# Mutating a nanobody against a nucleotidyl transferase domain protein

The target is a polymerase nucleotidyl transferase domain-containing protein from the Bacteroidota/Chlorobiota group.

Target sequence: MLLVEIAVDITGKIKDFVSELEKQNLHVEQVFLFGSYAKGTFNEWSDIDIAVVSNDFCGIRLFDKEKMIKAIAAIDFSLSPLPFRPEDFDESNLFVKEILETGIRII

Starting nanobody, numbered sequentially along the chain: QVQLQESGGGLVQPGGSLRLSCAASGFNVSDSGMSWVRQAPGEGREWVSYINIKGDFIYYADSVKGRFTIARDNVKNTLYLLMDSLKSDDTAVYYCARRRVRGSGSESLDGFAVWGQGTQVTVSS

Predicted complex (target, then binder):
């Protein structure tokens, strides 16, 4: 599979995942692809690492990840979303800074 | 060479427990999502459980939820399925499989590659 074809497939999965979250009344403000797919170091076994930004998250990762479980299962188990509230998604967090600098904005 | 080998199956009475093991060689079980899939006599393969690379997303089929537990030991390079409260409907050959990014949906078999040979679980009185 060509790199372009992989990028289209991954982007499609991410957009379908966001549509599924919106159906569940979770409004998504931003999505960034990060990790191996953003760095070009992925292989066929890699997770699809995405940062998901929404005001509908409460800011406690355990609870916010639970809100996304059904959407992951509906689309692809390889999706690995990290939830963020908008006020927490800024460069003061070094991990977020790396996502903003090296990631790929999908939404 | 990449290989998966299941073990721990056997004959058990309803309500009993078993622990299945899936030993991996040629790759680390923590480098991909891993799954258990089962095939009952005369049936197609049915997805049972999944654990992602980080171990922070774990999923179960509704038919086993609350009774089965997937676990991973990275030191032993082994995937486990702890089965409690077994029912006759759980009788099947159990396979472990490596998850790749591809397929029609999370439970679709075309997203699983590198299968083991399976281990038989039989639940009968």
């Amino acid at each position: 599979m060509l790199l372009v074809e992989i990028a289209v497939d991954i982007t499609g999965k991410i957009k379908d995942f966001v549509s599924e979250l919106e159906k569940q009344n979770l409004h998504v403000e931003q999505v960034f692809l990060f990790g191996s797919y953003a760095k070009g170091t992925f292989n066929e076994w890699s997770d699809i690492d995405i940062a998901v930004v929404s005001n509908d998250f409460c800011g406690i990762r355990l609870f916010d990840k639970e809100k996304m479980i059904k959407a992951i299962a509906a689309i692809d188990f390889s999706l690995s979303p990290l939830p963020f509230r908008p006020e927490d998604f800024d460069e003061s967090n070094l991990f977020v800074k790396e996502i903003l600098e090296t990631g790929i904005r999908i939404i | 060479q990449v290989q998966l080998q299941e073990s721990g199956g056997g004959l058990v009475q309803p309500g009993g427990s078993l622990r299945l093991s899936c030993a991996a060689s040629g790759f680390n079980v923590s480098d991909s999502g891993m799954s258990w899939v089962r095939q009952a006599p005369g049936e197609g393969r049915e997805w049972v459980s999944y654990i992602n690379i980080k171990g922070d997303f774990i999923y179960y089929a509704d038919s086993v939820k609350g009774r089965f537990t997937i676990a991973r030991d990275n030191v032993k390079n082994t995937l486990y399925l702890l089965m409690d409260s077994l029912k006759s409907d759980d009788t099947a050959v159990y396979y472990c499989a490596r998850r790749r990014v591809r397929g029609s949906g999370s439970e679709s078999l075309d997203g699983f590659a590198v299968w083991g040979q399976g281990t038989q679980v039989t639940v009968s009185s």

Nothing here is measured: every structure and every effect on binding is a prediction.

## 1. Gly33 and Arg100

With tyrosine in place of Gly33 in the binder's CDR1 and lysine in place of Arg100 in CDR3, computed binding goes down sharply. Originally, Gly33 grazes the target's Trp45, while Arg100 lies against target Glu44 and Trp45. The mutant has no reliable pose. Tyrosine may crowd the space around the glycine, but the two effects cannot be separated.

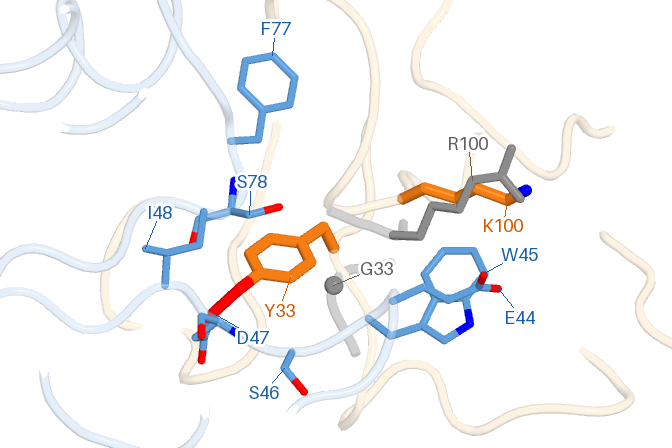
Tyrosine in place of Gly33 and lysine in place of Arg100, with old side chains gray, new ones orange and target residues, including Glu44 and Trp45, blue. Each close-up shows one of several predicted models, with close polar atoms joined by dashes; the description keeps to bonds found in a majority of the models.

## 2. Arg100

Tyrosine in place of Arg100, on its own, is predicted to be severely damaging. Arginine rests on the target's Glu44 and Trp45, whereas the mutant cannot be placed with confidence. A long, rigid phenol side chain may fit poorly beside this target loop.

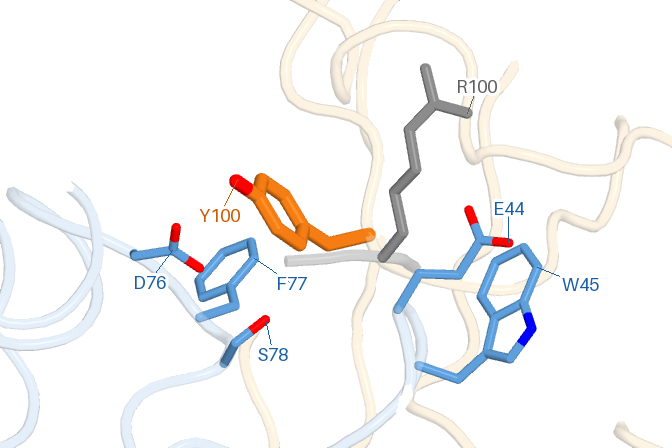
Tyrosine in place of Arg100, overlaid on the earlier design's pose near target Glu44 and Trp45.

## 3. Arg99 and Ser106

Alanine in place of Arg99 and methionine in place of Ser106, both in CDR3, are expected to reduce affinity greatly. Arg99 forms a salt bridge with target Asp76, and Ser106 hydrogen-bonds to the target backbone at Ile72, Ala73, Asp76 and Phe77. No convincing complex emerges for the mutant. Methionine is bulkier than serine and lacks its hydroxyl, making it a plausible but unproven cause.

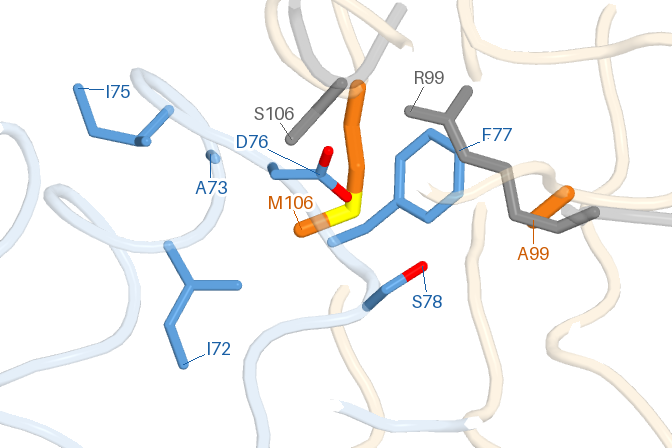
Alanine in place of Arg99 and methionine in place of Ser106, with target Ile72, Ala73, Asp76 and Phe77.

## 4. Ser32 and Arg99

A design with valine in place of Ser32 in CDR1 and methionine in place of Arg99 is expected to be a much weaker binder. Ser32 normally touches target Trp45, and Arg99 pairs with target Asp76. Both become hydrophobic, but the resulting pose is too uncertain to show which change matters.

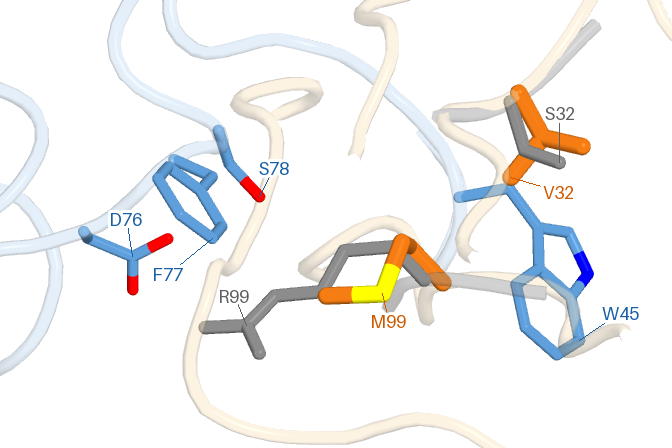
Valine in place of Ser32 and methionine in place of Arg99, overlaid on the earlier pose beside target Trp45 and Asp76.

## 5. Phe57

Glutamate in place of Phe57 in CDR2 is predicted to be strongly deleterious. The phenyl ring covers a largely nonpolar patch formed by the target's Lys65, Ile69, Ile72 and Pro81. With glutamate there is no dependable pose, probably because hydrophobic packing is lost and a charge is costly to bury there.

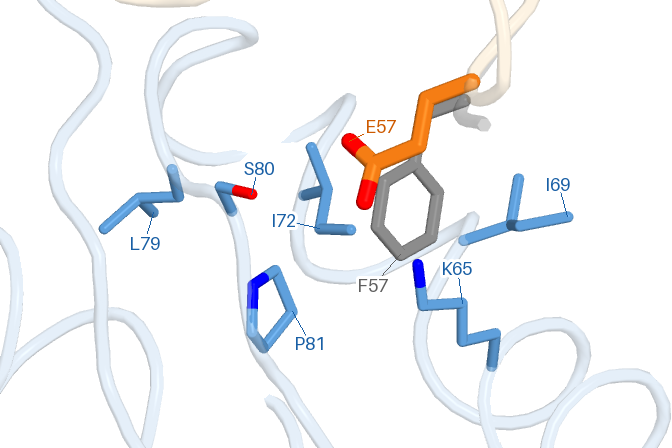
Glutamate in place of Phe57, with target Lys65, Ile69, Ile72 and Pro81.

## 6. Arg99

Glutamine in place of Arg99 is predicted to be neutral. The salt bridge to target Asp76 gives way to contact with target Phe77, and binder Arg102 gains a backbone hydrogen bond with Asp76. Binder Phe57 and Tyr59 lose some packing. The salt bridge thus seems replaceable, at least with a polar residue here. The starting nanobody remains the running best.

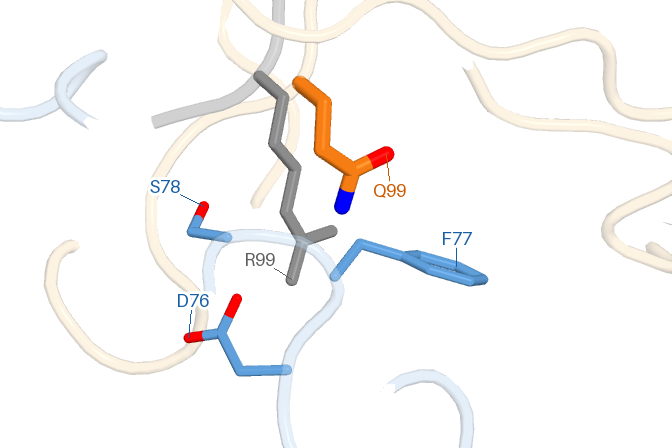
Glutamine in place of Arg99, beside target Asp76, Phe77 and Ser78.

## 7. Tyr59

Phenylalanine in place of Tyr59 in CDR2 is expected to enhance affinity, and this design becomes the running best. Both rings sit against the target's Ile69, Ile72, Ala73 and Phe77, so the contacts alone do not explain the gain. These neighbours are all nonpolar, and may prefer a ring without a hydroxyl.

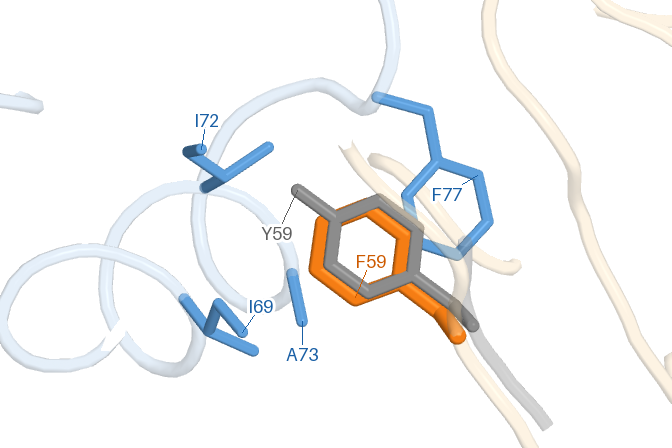
Phenylalanine in place of Tyr59, with target Ile69, Ile72, Ala73 and Phe77.

## 8. Asp56

With arginine in place of Asp56 in CDR2, computed binding goes down steeply. Aspartate forms a salt bridge with target Lys65. Arginine instead pairs with the target's Asp49, hydrogen-bonds to its Ser80 and touches its Lys65 and Leu82, while binder Lys54 loses its own bridge to Asp49. The new contacts apparently cannot repay the cost of disrupting the original pairings and bringing like charges together.

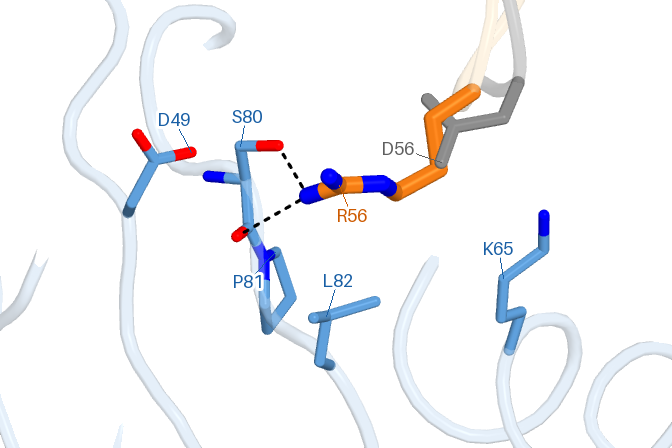
Arginine in place of Asp56, among target Asp49, Lys65, Ser80 and Leu82.

## 9. Ser106

Aspartate in place of Ser106 is predicted to be highly damaging. Serine's hydrogen bonds to the target backbone disappear, leaving only glancing contact with target Ala73 and Phe77. Binder Tyr50 also loses a hydrogen bond to the Phe77 backbone. A target helix ends here, and its free carbonyl oxygens would likely welcome a hydroxyl donor but repel a carboxylate.

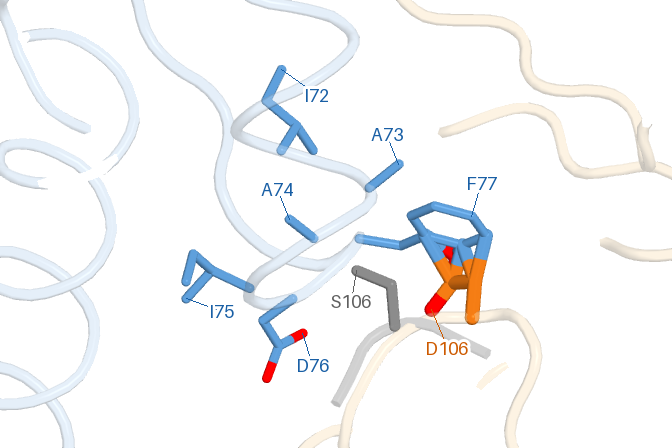
Aspartate in place of Ser106, alongside the target stretch from Ile72 to Phe77.

## 10. Val101 and Glu107

Leucine in place of Val101 and arginine in place of Glu107, both in CDR3, are together predicted to be beneficial. They join Phe59 in the running best.

Leucine keeps valine's contacts with target Lys13 and Ile48 and its backbone-to-backbone hydrogen bond with target Glu44, while also reaching the target's Ile10 and Tyr37. Glu107 only brushes target Phe77, and arginine just skims that residue and Ala73. Elsewhere, binder Phe112 gains contact with Phe77 as Tyr50 loses its hydrogen bond there. Fuller packing could help, as could a positive charge facing an acidic target, but neither mutation is tested alone.

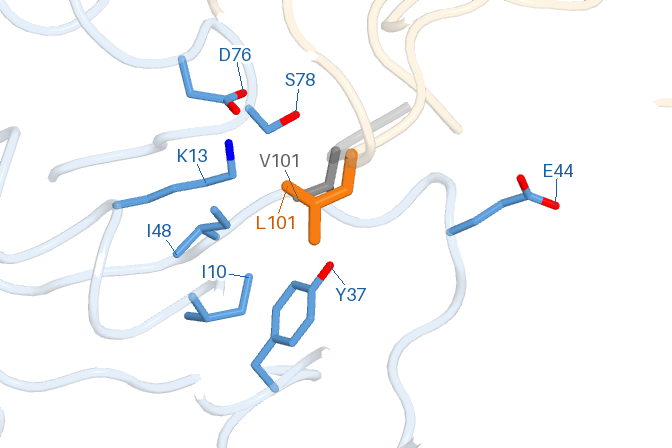
Leucine in place of Val101, with target Ile10, Lys13, Tyr37, Glu44 and Ile48.

## 11. Ile53 and Phe57

Combining tryptophan in place of Ile53 with valine in place of Phe57, both in CDR2, is expected to reduce affinity substantially. Ile53 fits against target Ser46 and Asp47, and Phe57 covers the patch around target Ile69. The mutant yields no trustworthy pose. Tryptophan may be too large, valine too small, or both.

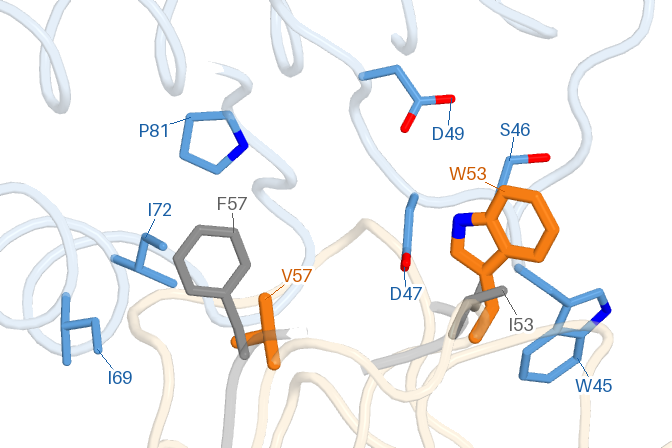
Tryptophan in place of Ile53 and valine in place of Phe57, with target Ser46, Asp47, Ile69 and Ile72.

## 12. Arg100

Histidine in place of Arg100 is predicted to be advantageous and is carried into the running best. Just before this mutation, arginine lies against only Trp45 of the target, whereas histidine meets Glu44 too. Neighbouring binder Leu101 gains a backbone hydrogen bond with target Lys13 and trades contact with target Tyr37 for Phe42. This ring, smaller than tyrosine's, may let CDR3 settle more comfortably.

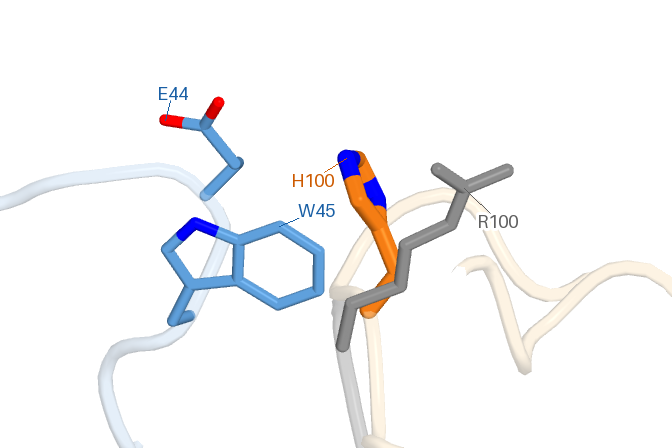
Histidine in place of Arg100, beside target Glu44 and Trp45.

## 13. Lys54

Histidine in place of Lys54 in CDR2 is predicted to be tolerated, with no clear gain, so the running best keeps lysine. The salt bridge with target Asp49 becomes a hydrogen bond. A polar partner for that aspartate appears sufficient, even without a full positive charge.

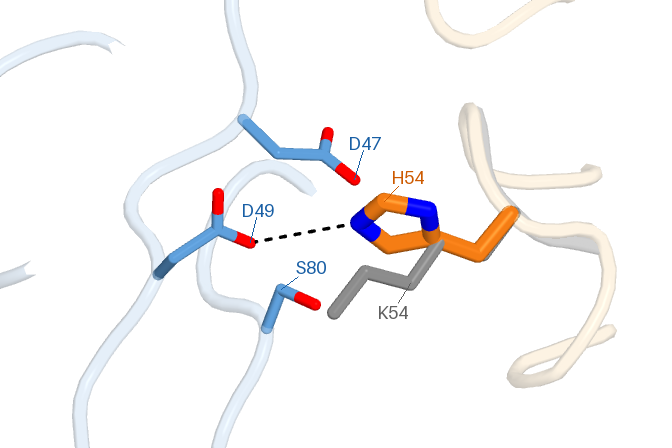
Histidine in place of Lys54, with target Asp47, Asp49 and Ser80.

## 14. Ser32

With tyrosine in place of Ser32, the nanobody is expected to be a far weaker binder. Either residue touches target Trp45, but contacts change in CDR3: His100 leaves target Glu44, and Leu101 loses both its hydrogen bond with target Lys13 and its contact with target Phe42. The large ring may push the neighbouring loop out of position.

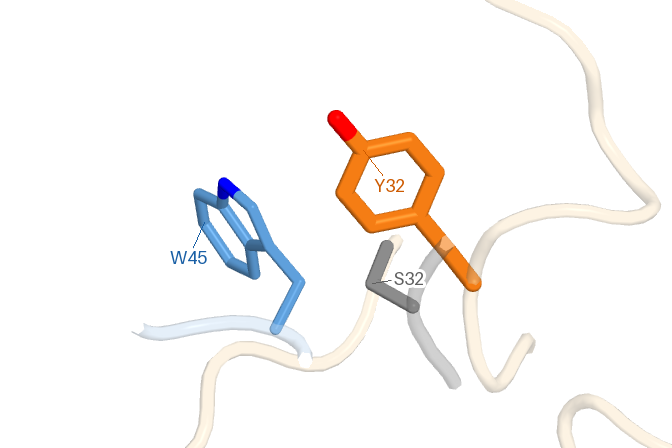
Tyrosine in place of Ser32, next to target Trp45.

## 15. Phe59

Computed binding goes down with tyrosine in place of Phe59, so phenylalanine stays. The ring still meets target Ile69, Ile72, Ala73 and Phe77, although binder Ser32 loses touch with target Trp45. This reversal agrees with design 7 and supports the idea that the hydroxyl is unwelcome on this nonpolar surface.

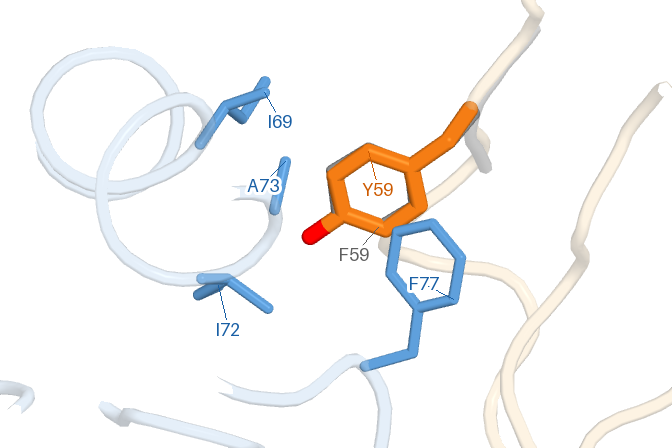
Tyrosine in place of Phe59, with target Ile69, Ile72, Ala73 and Phe77.

## 16. His100

Leucine in place of His100 is predicted to be neutral, and the running best retains histidine. Leucine rests on the same target residues, Glu44 and Trp45, though binder Leu101 loses its hydrogen bond with target Lys13. Neither that bond nor an aromatic ring seems essential, and moderate size may be what histidine and leucine usefully share.

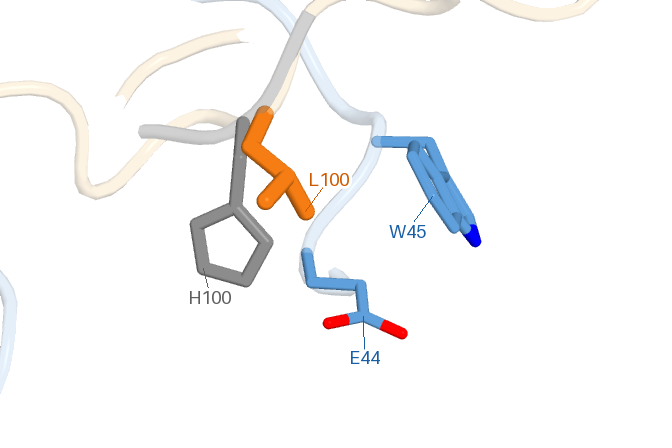
Leucine in place of His100, beside target Glu44 and Trp45.

## 17. Leu101

Proline in place of Leu101 is predicted to be severely deleterious. Leucine's backbone hydrogen bonds with target Lys13 and Glu44 vanish, along with its packing against target Phe42 and Ile48. Proline instead touches the target's Glu44 and Trp45, which binder His100 no longer reaches. Binder Arg99 abandons target Asp76 for the Trp45 backbone, and binder Arg102 meets target Ile6 and Ile10. Proline's constrained backbone and missing amide hydrogen probably force this rearrangement.

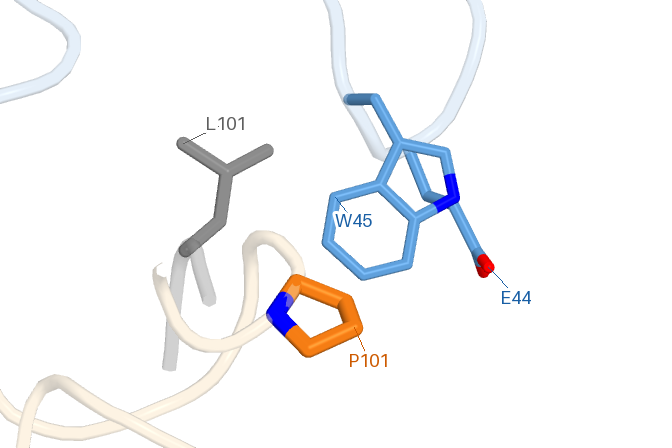
Proline in place of Leu101 near target Glu44 and Trp45, with the old binder overlaid on the new pose.

## 18. Arg98

Glutamine in place of Arg98 in CDR3 is expected to reduce affinity greatly. Both side chains contact target Trp45, so the contacts leave the loss unexplained. Arginine might offer a cation–π interaction with the indole ring, or help hold CDR3 in shape.

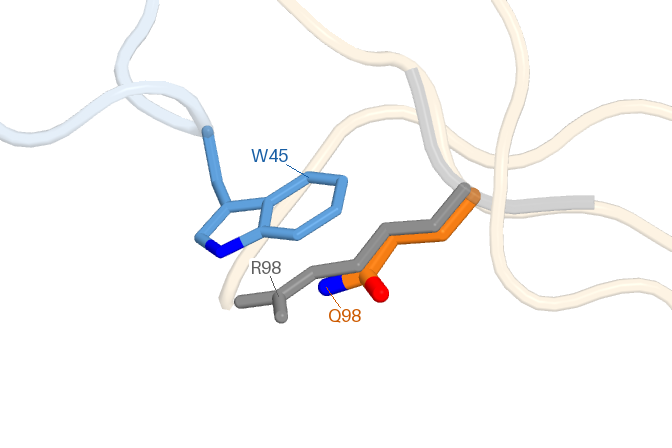
Glutamine in place of Arg98, next to target Trp45.

## The final design and what the target wants

The overall best is design 12, which is expected to be a much stronger binder than the start and has a confidently modelled interface. It carries phenylalanine in place of Tyr59, histidine in place of Arg100, leucine in place of Val101 and arginine in place of Glu107.

Final sequence: QVQLQESGGGLVQPGGSLRLSCAASGFNVSDSGMSWVRQAPGEGREWVSYINIKGDFIFYADSVKGRFTIARDNVKNTLYLLMDSLKSDDTAVYYCARRHLRGSGSRSLDGFAVWGQGTQVTVSS

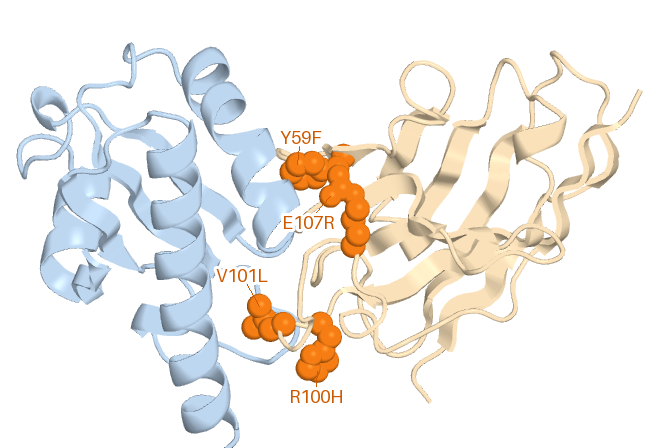
The final complex, with the target pale blue, the binder pale orange and side chains that differ from the start as orange spheres.

The predictions favor nonpolar rings at binder positions 57 and 59, covering the target surface around Ile69, Ile72 and Phe77. Beside them, they favor aspartate at 56 facing target Lys65, and lysine or histidine at 54 facing target Asp49. Binder position 106 suits a small hydrogen-bond donor, serine, while 99 accepts arginine or glutamine.

Around target Glu44 and Trp45, the predictions favor a small residue at binder position 32, arginine at 98 and a medium-sized histidine or leucine at 100. Position 101 appears to need a hydrophobic residue whose backbone can hydrogen-bond, with leucine favored in combination with arginine at 107.

The binder residues to avoid, on these predictions, are tyrosine at 32 or 100, arginine at 56, glutamate at 57, glutamine at 98, proline at 101 and aspartate at 106, with a smaller penalty for tyrosine at 59.